Substitutions in a nanobody facing a tRNA-binding domain

The target was the tRNA-binding domain of the phenylalanine--tRNA ligase beta subunit from Sodalis glossinidius: AGRFTGVVVGRVVECRQHSNADKLRVTKVDVGGERLLDIVCGAPNCRAGLRVAVAMLGAVLPGDFKIKVAKLRGEPSEGMLCSFSELGITGDHDGIIELPAEAPIGQDIR

The starting binder was a 119-residue nanobody: EVQLQESGGGLVQAGGSLRLSCAASGRTSIIFIVGWFRQAPGKEREFVAEIILRLNVTYYADSVKGRFTISRDNAKNTVYLQMNSLKPEDTAVYYCAAVVNMDDNYAYWGQGTQVTVSS

The predicted pose of the binder on its target:
Amino acid sequence: AGRFTGVVVGRVVECRQHSNADKLRVTKVDVGGERLLDIVCGAPNCRAGLRVAVAMLGAVLPGDFKIKVAKLRGEPSEGMLCSFSELGITGDHDGIIELPAEAPIGQDIR
Amino acid sequence: EVQLQESGGGLVQAGGSLRLSCAASGRTSIIFIVGWFRQAPGKEREFVAEIILRLNVTYYADSVKGRFTISRDNAKNTVYLQMNSLKPEDTAVYYCAAVVNMDDNYAYWGQGTQVTVSS
Repeated sequence: AGRFTGVVVGRVVECRQHSNADKLRVTKVDVGGERLLDIVCGAPNCRAGLRVAVAMLGAVLPGDFKIKVAKLRGEPSEGMLCSFSELGITGDHDGIIELPAEAPIGQDIR
Repeated sequence: EVQLQESGGGLVQAGGSLRLSCAASGRTSIIFIVGWFRQAPGKEREFVAEIILRLNVTYYADSVKGRFTISRDNAKNTVYLQMNSLKPEDTAVYYCAAVVNMDDNYAYWGQGTQVTVSS
């Protein structure tokens, strides 16, 4: 299993497509805090309402990849919506993880 | 540490095609963005294209959009720039560069490969 920290359940509240960057989507994500997070995503299945795996600021993903605040094509991003491959789980080649609608927002997914 | 090496440059007639490669080595797991830049003699270096690897998002300069395609082969730790419908104004030294760990700058650069497009 891939080693990672700082990944929690979130819900995509808003999702809009960026006009100039191919497949870039700008989201607002609820992770159970007082405010929504701004997170940039490139997955075709990213949409409002979706339960997702959110790598939070300070998360460390397999390969020692560290999540920090970024500005991507002019858009702020304070996390990453993870695919199975991002978490070191084999067999997923497309898109971000879709969690069950009942997944408890804010809970560490390990 | 990350190392980048470009290849695939050369001389090509206008209207032709060329594929550049950017091979990465070292700590490749922390590479977040790979970009291509170019610099013609007497001009400032300019952005060409980038791929945000973990998001699979691409972005192109207006001057190359529709003609150039950036892609990657993760098994080979290599990013490609497919250049179609080449014009003399595409003549330049092409550099690949990398952003690591979601930093805000391209910190690692290749040595460059010459592309010359003749009319």

Residues are numbered sequentially along each chain, not by an antibody scheme. Every structure and effect on binding described here came from computation rather than experiment.

All three binding loops initially met the target. In CDR1, R27 paired with target D64, and F32 lay against target F65 and L72. In CDR2, E50 and R54 formed salt bridges with target R73 and E86, respectively. In CDR3, N101, M102 and D103 lined the target stretch from F65 to A70. Each variant was built from the best design so far, called the reference.

1. Computed for I to T at position 31: essentially unaltered binding. Both side chains only grazed target F65, so this CDR1 substitution probably had little to disturb. It was not kept.

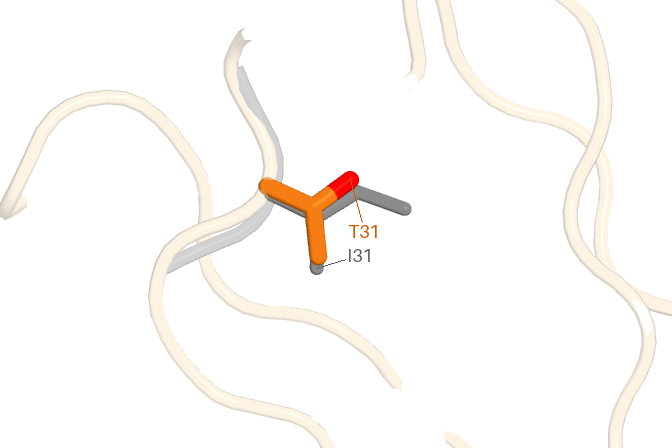
I to T at position 31, with the old side chain gray, the new one orange and target residues, where drawn, blue. The close-ups each come from a single predicted structure, whose polar contacts are dashed; the text follows the consensus of the predictions, so the two can differ.

2. As for Y to Q at position 59, the binder was predicted to bind about as well as before. This CDR2 residue still rested against target R73 and added a hydrogen bond to it, suggesting the ring was dispensable. The reference kept Y59.

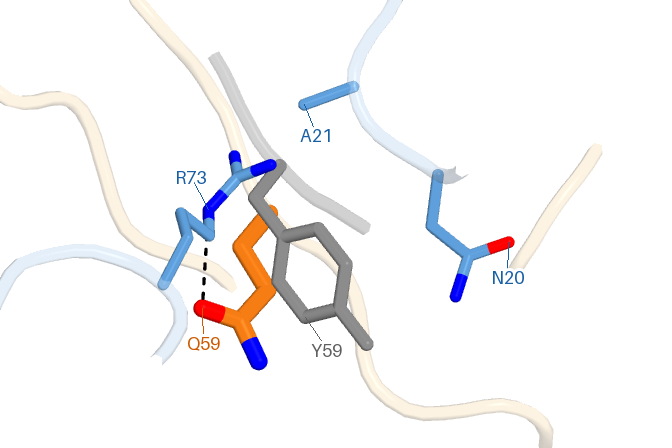
Y to Q at position 59, with target N20, A21 and R73.

3. Next to the reference, the variant with E to D at position 50 was expected to bind about equally well. The shorter acid preserved the salt bridge to target R73, which also gained contacts with binder I52 and V57. E50 stayed.

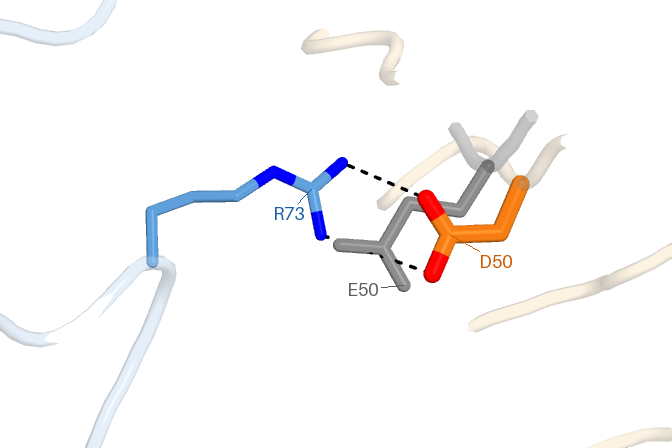
E to D at position 50, with target R73.

4. Computed for F to L at position 32: far weaker binding. The ring had lain against target F65 and L72, and without it the binder could not be reliably placed. Leucine probably lacked the broad, flat surface needed there.

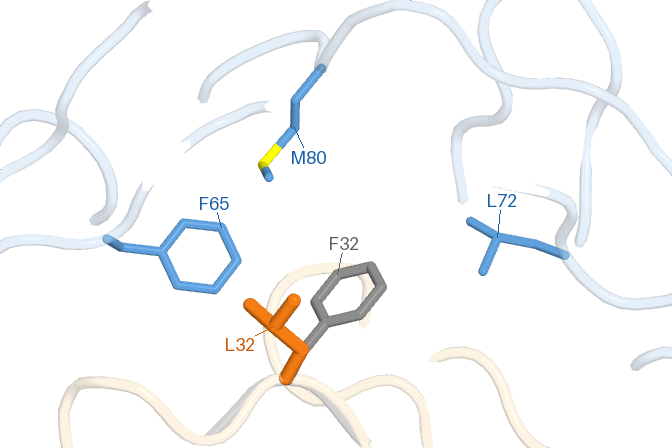
F to L at position 32, overlaid on the earlier pose, with target F65, L72 and M80.

5. With V to S at position 57, predicted binding improved, and this variant became the reference. Serine kept the contact with target L24, and its backbone hydrogen-bonded to target R73. Elsewhere in CDR2, I52 reached target R73 and L55 reached target L24 and C41. The smaller side chain may have let the loop settle closer.

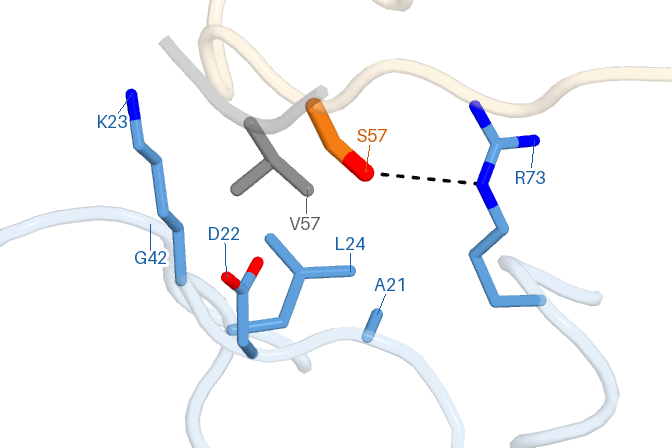
V to S at position 57, with target K23, L24 and R73.

6. Against the new reference, the variant with E to Y at position 50 was predicted to bind far worse. The salt bridge to target R73 vanished, and the binder sat differently, with tyrosine against target P100 and A103. A bulky, neutral ring apparently could not replace the acid.

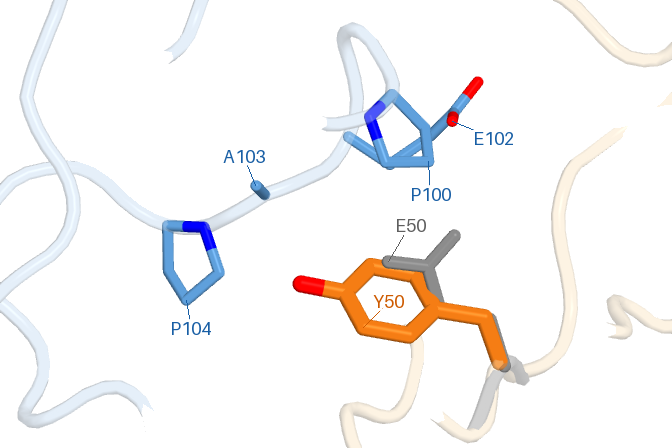
E to Y at position 50, overlaid in the new pose, with target P100 and A103.

7. Computed for M to H at position 102: tighter binding, making this the reference. Histidine retained methionine's contacts with target F65 and I67, added S77 and M80, and hydrogen-bonded to S77 and the backbone of K68 and G79. Its own backbone paired with that of target K66 and K68. Binder D104 engaged target A70 and K71, while binder L55 left target C41. A compact ring with polar nitrogens seemed to suit this partly greasy, partly polar site.

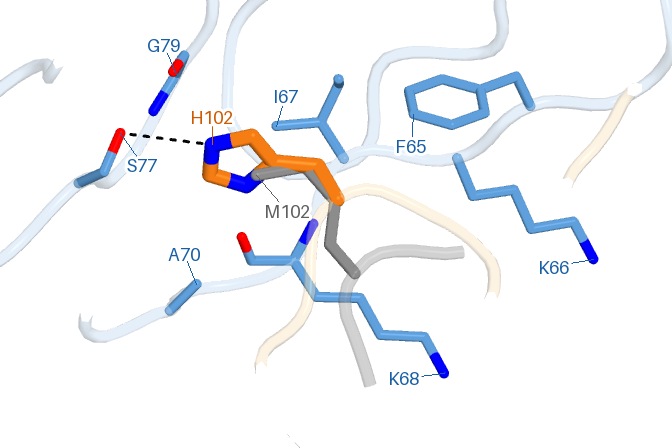
M to H at position 102, with target F65, I67, K68, S77 and G79.

8. As for N to H at position 101 together with D to A at position 104, predicted binding ended up far worse. Residue 101 abandoned its hydrogen bond to the target K66 backbone for contacts with target F65, M80 and E86. Alanine only skimmed target A70 and K71, where aspartate had made close contact. Neither CDR3 substitution could be blamed separately.

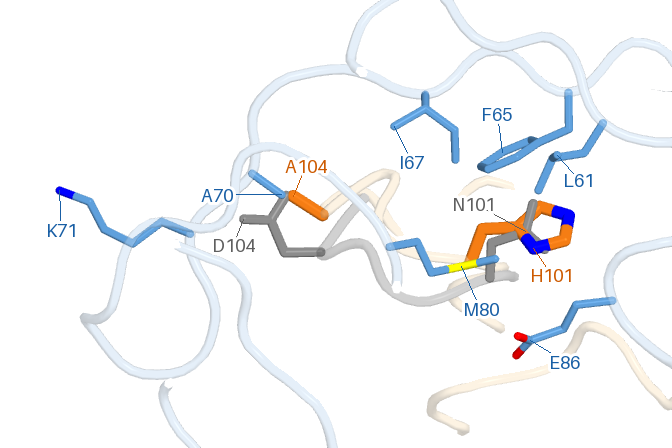
N to H at position 101 and D to A at position 104, overlaid in the new pose, with target F65, A70, K71 and E86.

9. Next to the reference, the variant with F to V at position 32 was expected to bind much more weakly. No dependable arrangement emerged. As with leucine, a smaller aliphatic group seemed unable to span target F65 and L72.

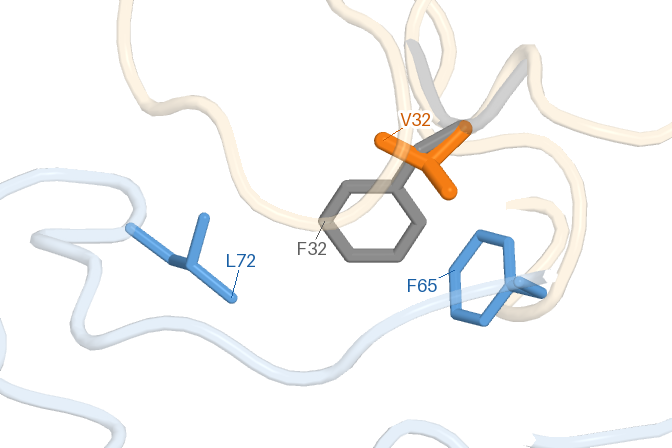
F to V at position 32, overlaid on the earlier pose, with target F65 and L72.

10. Computed for L to F at position 55: little change in binding, so L55 stayed. The ring extended this CDR2 contact from target L24 to C41 and G42. Other hydrogen bonds formed, but binder S29 lost its bond to target G63 and binder R54 left target F65, perhaps offsetting the gains.

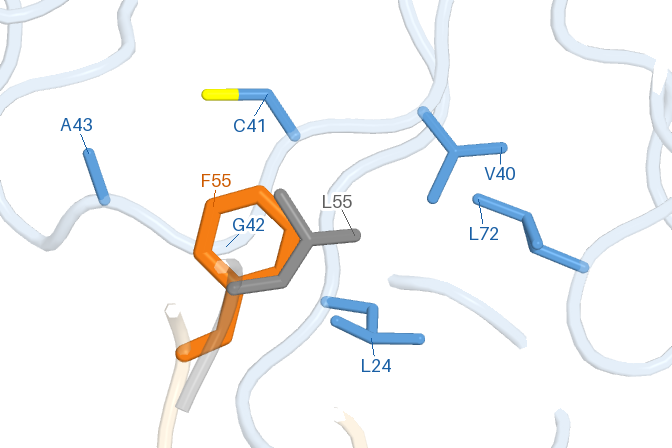
L to F at position 55, with target L24, C41 and G42.

11. With N to Q at position 101, the binder was predicted to bind far worse. Asparagine had hydrogen-bonded to the target K66 backbone, whereas this variant found no convincing placement. Glutamine carries the same amide one carbon farther out, suggesting that reach mattered.

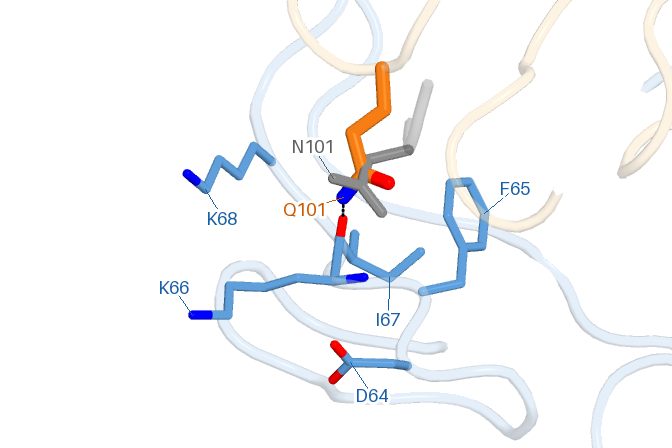
N to Q at position 101, with target F65, K66 and K68.

12. Compared with the reference, the variant with N to V at position 101 had far weaker modelled binding. Its position on the target was uncertain. Valine is short but branched and nonpolar, so its side chain could offer no hydrogen bond to target K66.

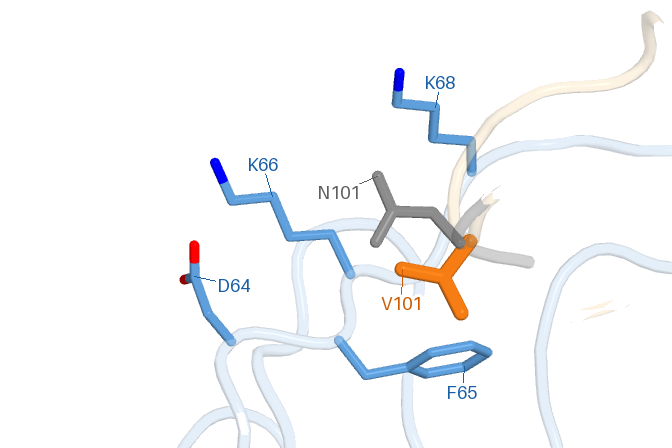
N to V at position 101, overlaid on the earlier pose, with target K66 and K68.

13. Computed for H to R at position 102: much weaker binding. Arginine kept several hydrogen bonds but lost the backbone pairing with target K66 and K68, while binder D104 released target A70 and K71. The longer side chain may have pushed CDR3 out of alignment.

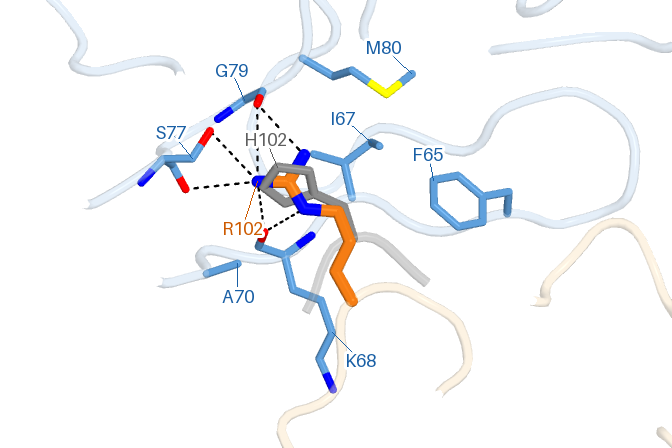
H to R at position 102, with target I67, K68, A70 and S77.

14. As for E to G at position 50, expected binding ended up far worse. Glycine made no lasting target contact, and the binder shifted. Together with the aspartate and tyrosine results, this suggested that an acid facing target R73 anchored the interface.

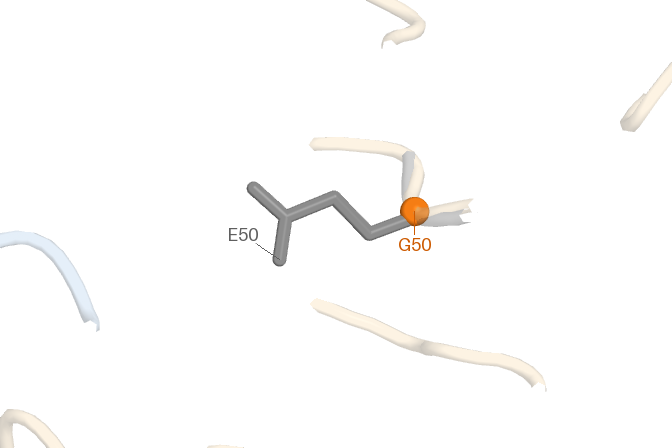
E to G at position 50, overlaid in the new pose.

15. Next to the reference, the variant with I to L at position 33 and D to G at position 104 was predicted to bind far worse. In CDR1, I33 had only brushed target L72, whereas binder D104 had hydrogen-bonded to the target K71 backbone. No trustworthy complex emerged, and the two effects could not be separated.

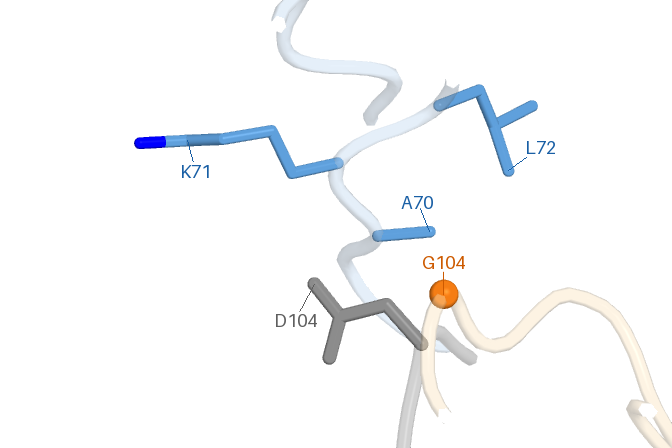
D to G at position 104, with target A70, K71 and L72.

16. Computed for N to K at position 101: far weaker binding. The binder again lacked a reliable placement. A long, positive side chain was probably ill suited to sitting beside target K66 and K68.

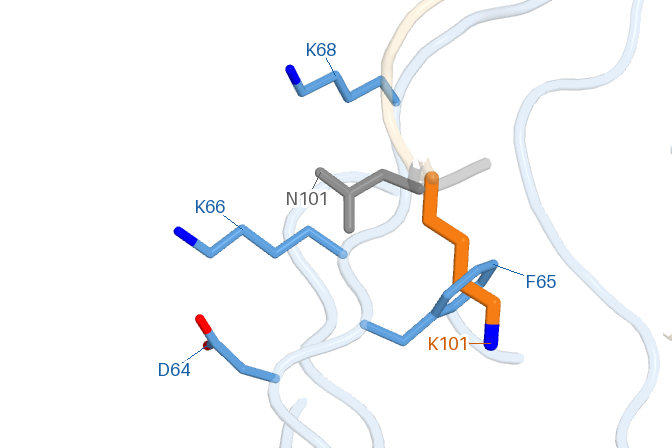
N to K at position 101, overlaid on the earlier pose, with target K66 and K68.

17. With R to N at position 27, predicted binding stayed about the same. The salt bridge to target D64 gave way to a glancing contact with target G63. That bridge apparently contributed little, as is common for charge pairs exposed to water. R27 remained.

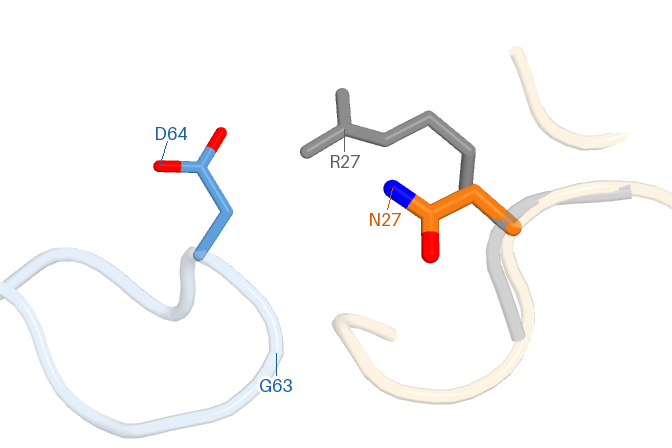
R to N at position 27, with target G63 and D64.

18. Against the reference, the variant with D to L at position 104 was expected to bind far worse. Aspartate had touched target A70 and hydrogen-bonded to the target K71 backbone, while leucine left the binder without a clear placement. This single substitution suggested that the polar contact mattered.

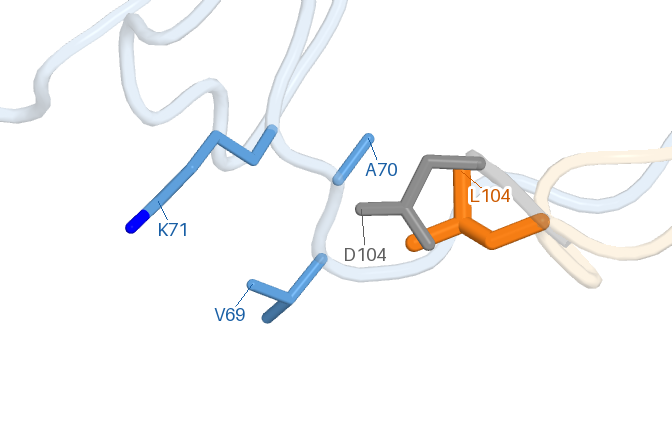
D to L at position 104, with target V69, A70 and K71.

19. Computed for I to T at position 30 with N to D at position 101: tighter binding, and both were kept. In CDR1, threonine only grazed target F65, where isoleucine had rested. Aspartate preserved the hydrogen bond to the target K66 backbone and added a salt bridge to target K68. Adding charge at asparagine's length plausibly helped, although neither substitution was tested alone.

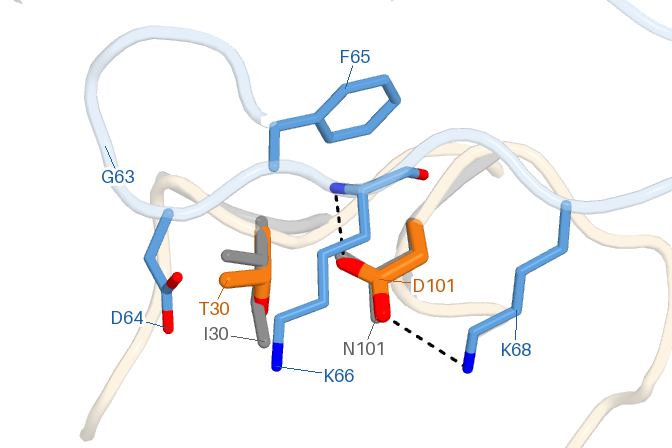
I to T at position 30 and N to D at position 101, with target F65, K66 and K68.

The best design overall carried T30, S57, D101 and H102: EVQLQESGGGLVQAGGSLRLSCAASGRTSTIFIVGWFRQAPGKEREFVAEIILRLNSTYYADSVKGRFTISRDNAKNTVYLQMNSLKPEDTAVYYCAAVVDHDDNYAYWGQGTQVTVSS

Its interface was modelled with confidence, and it was predicted to bind far better than the starting nanobody.

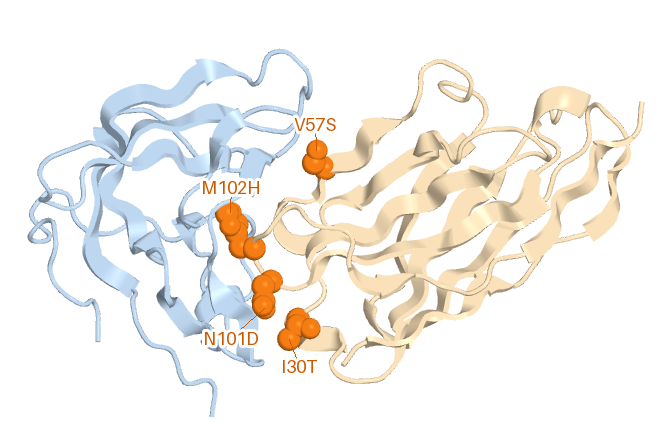
The final complex, with the target pale blue, the binder pale orange and the substituted side chains as orange spheres.

The predictions favored a CDR3 fitted closely to the target backbone from K66 to K71: a short hydrogen-bonding residue at 101 (aspartate in the best design), histidine at 102 and aspartate at 104. They also favored binder F32 against target F65 and L72, an acid at 50 facing target R73, and serine over valine at 57 beside target L24. Binder positions 27, 31, 55 and 59 each tolerated the one substitution tried. The changes to avoid were smaller aliphatic residues at 32, loss of the acid at 50, longer or nonpolar side chains at 101, arginine at 102 and leucine at 104.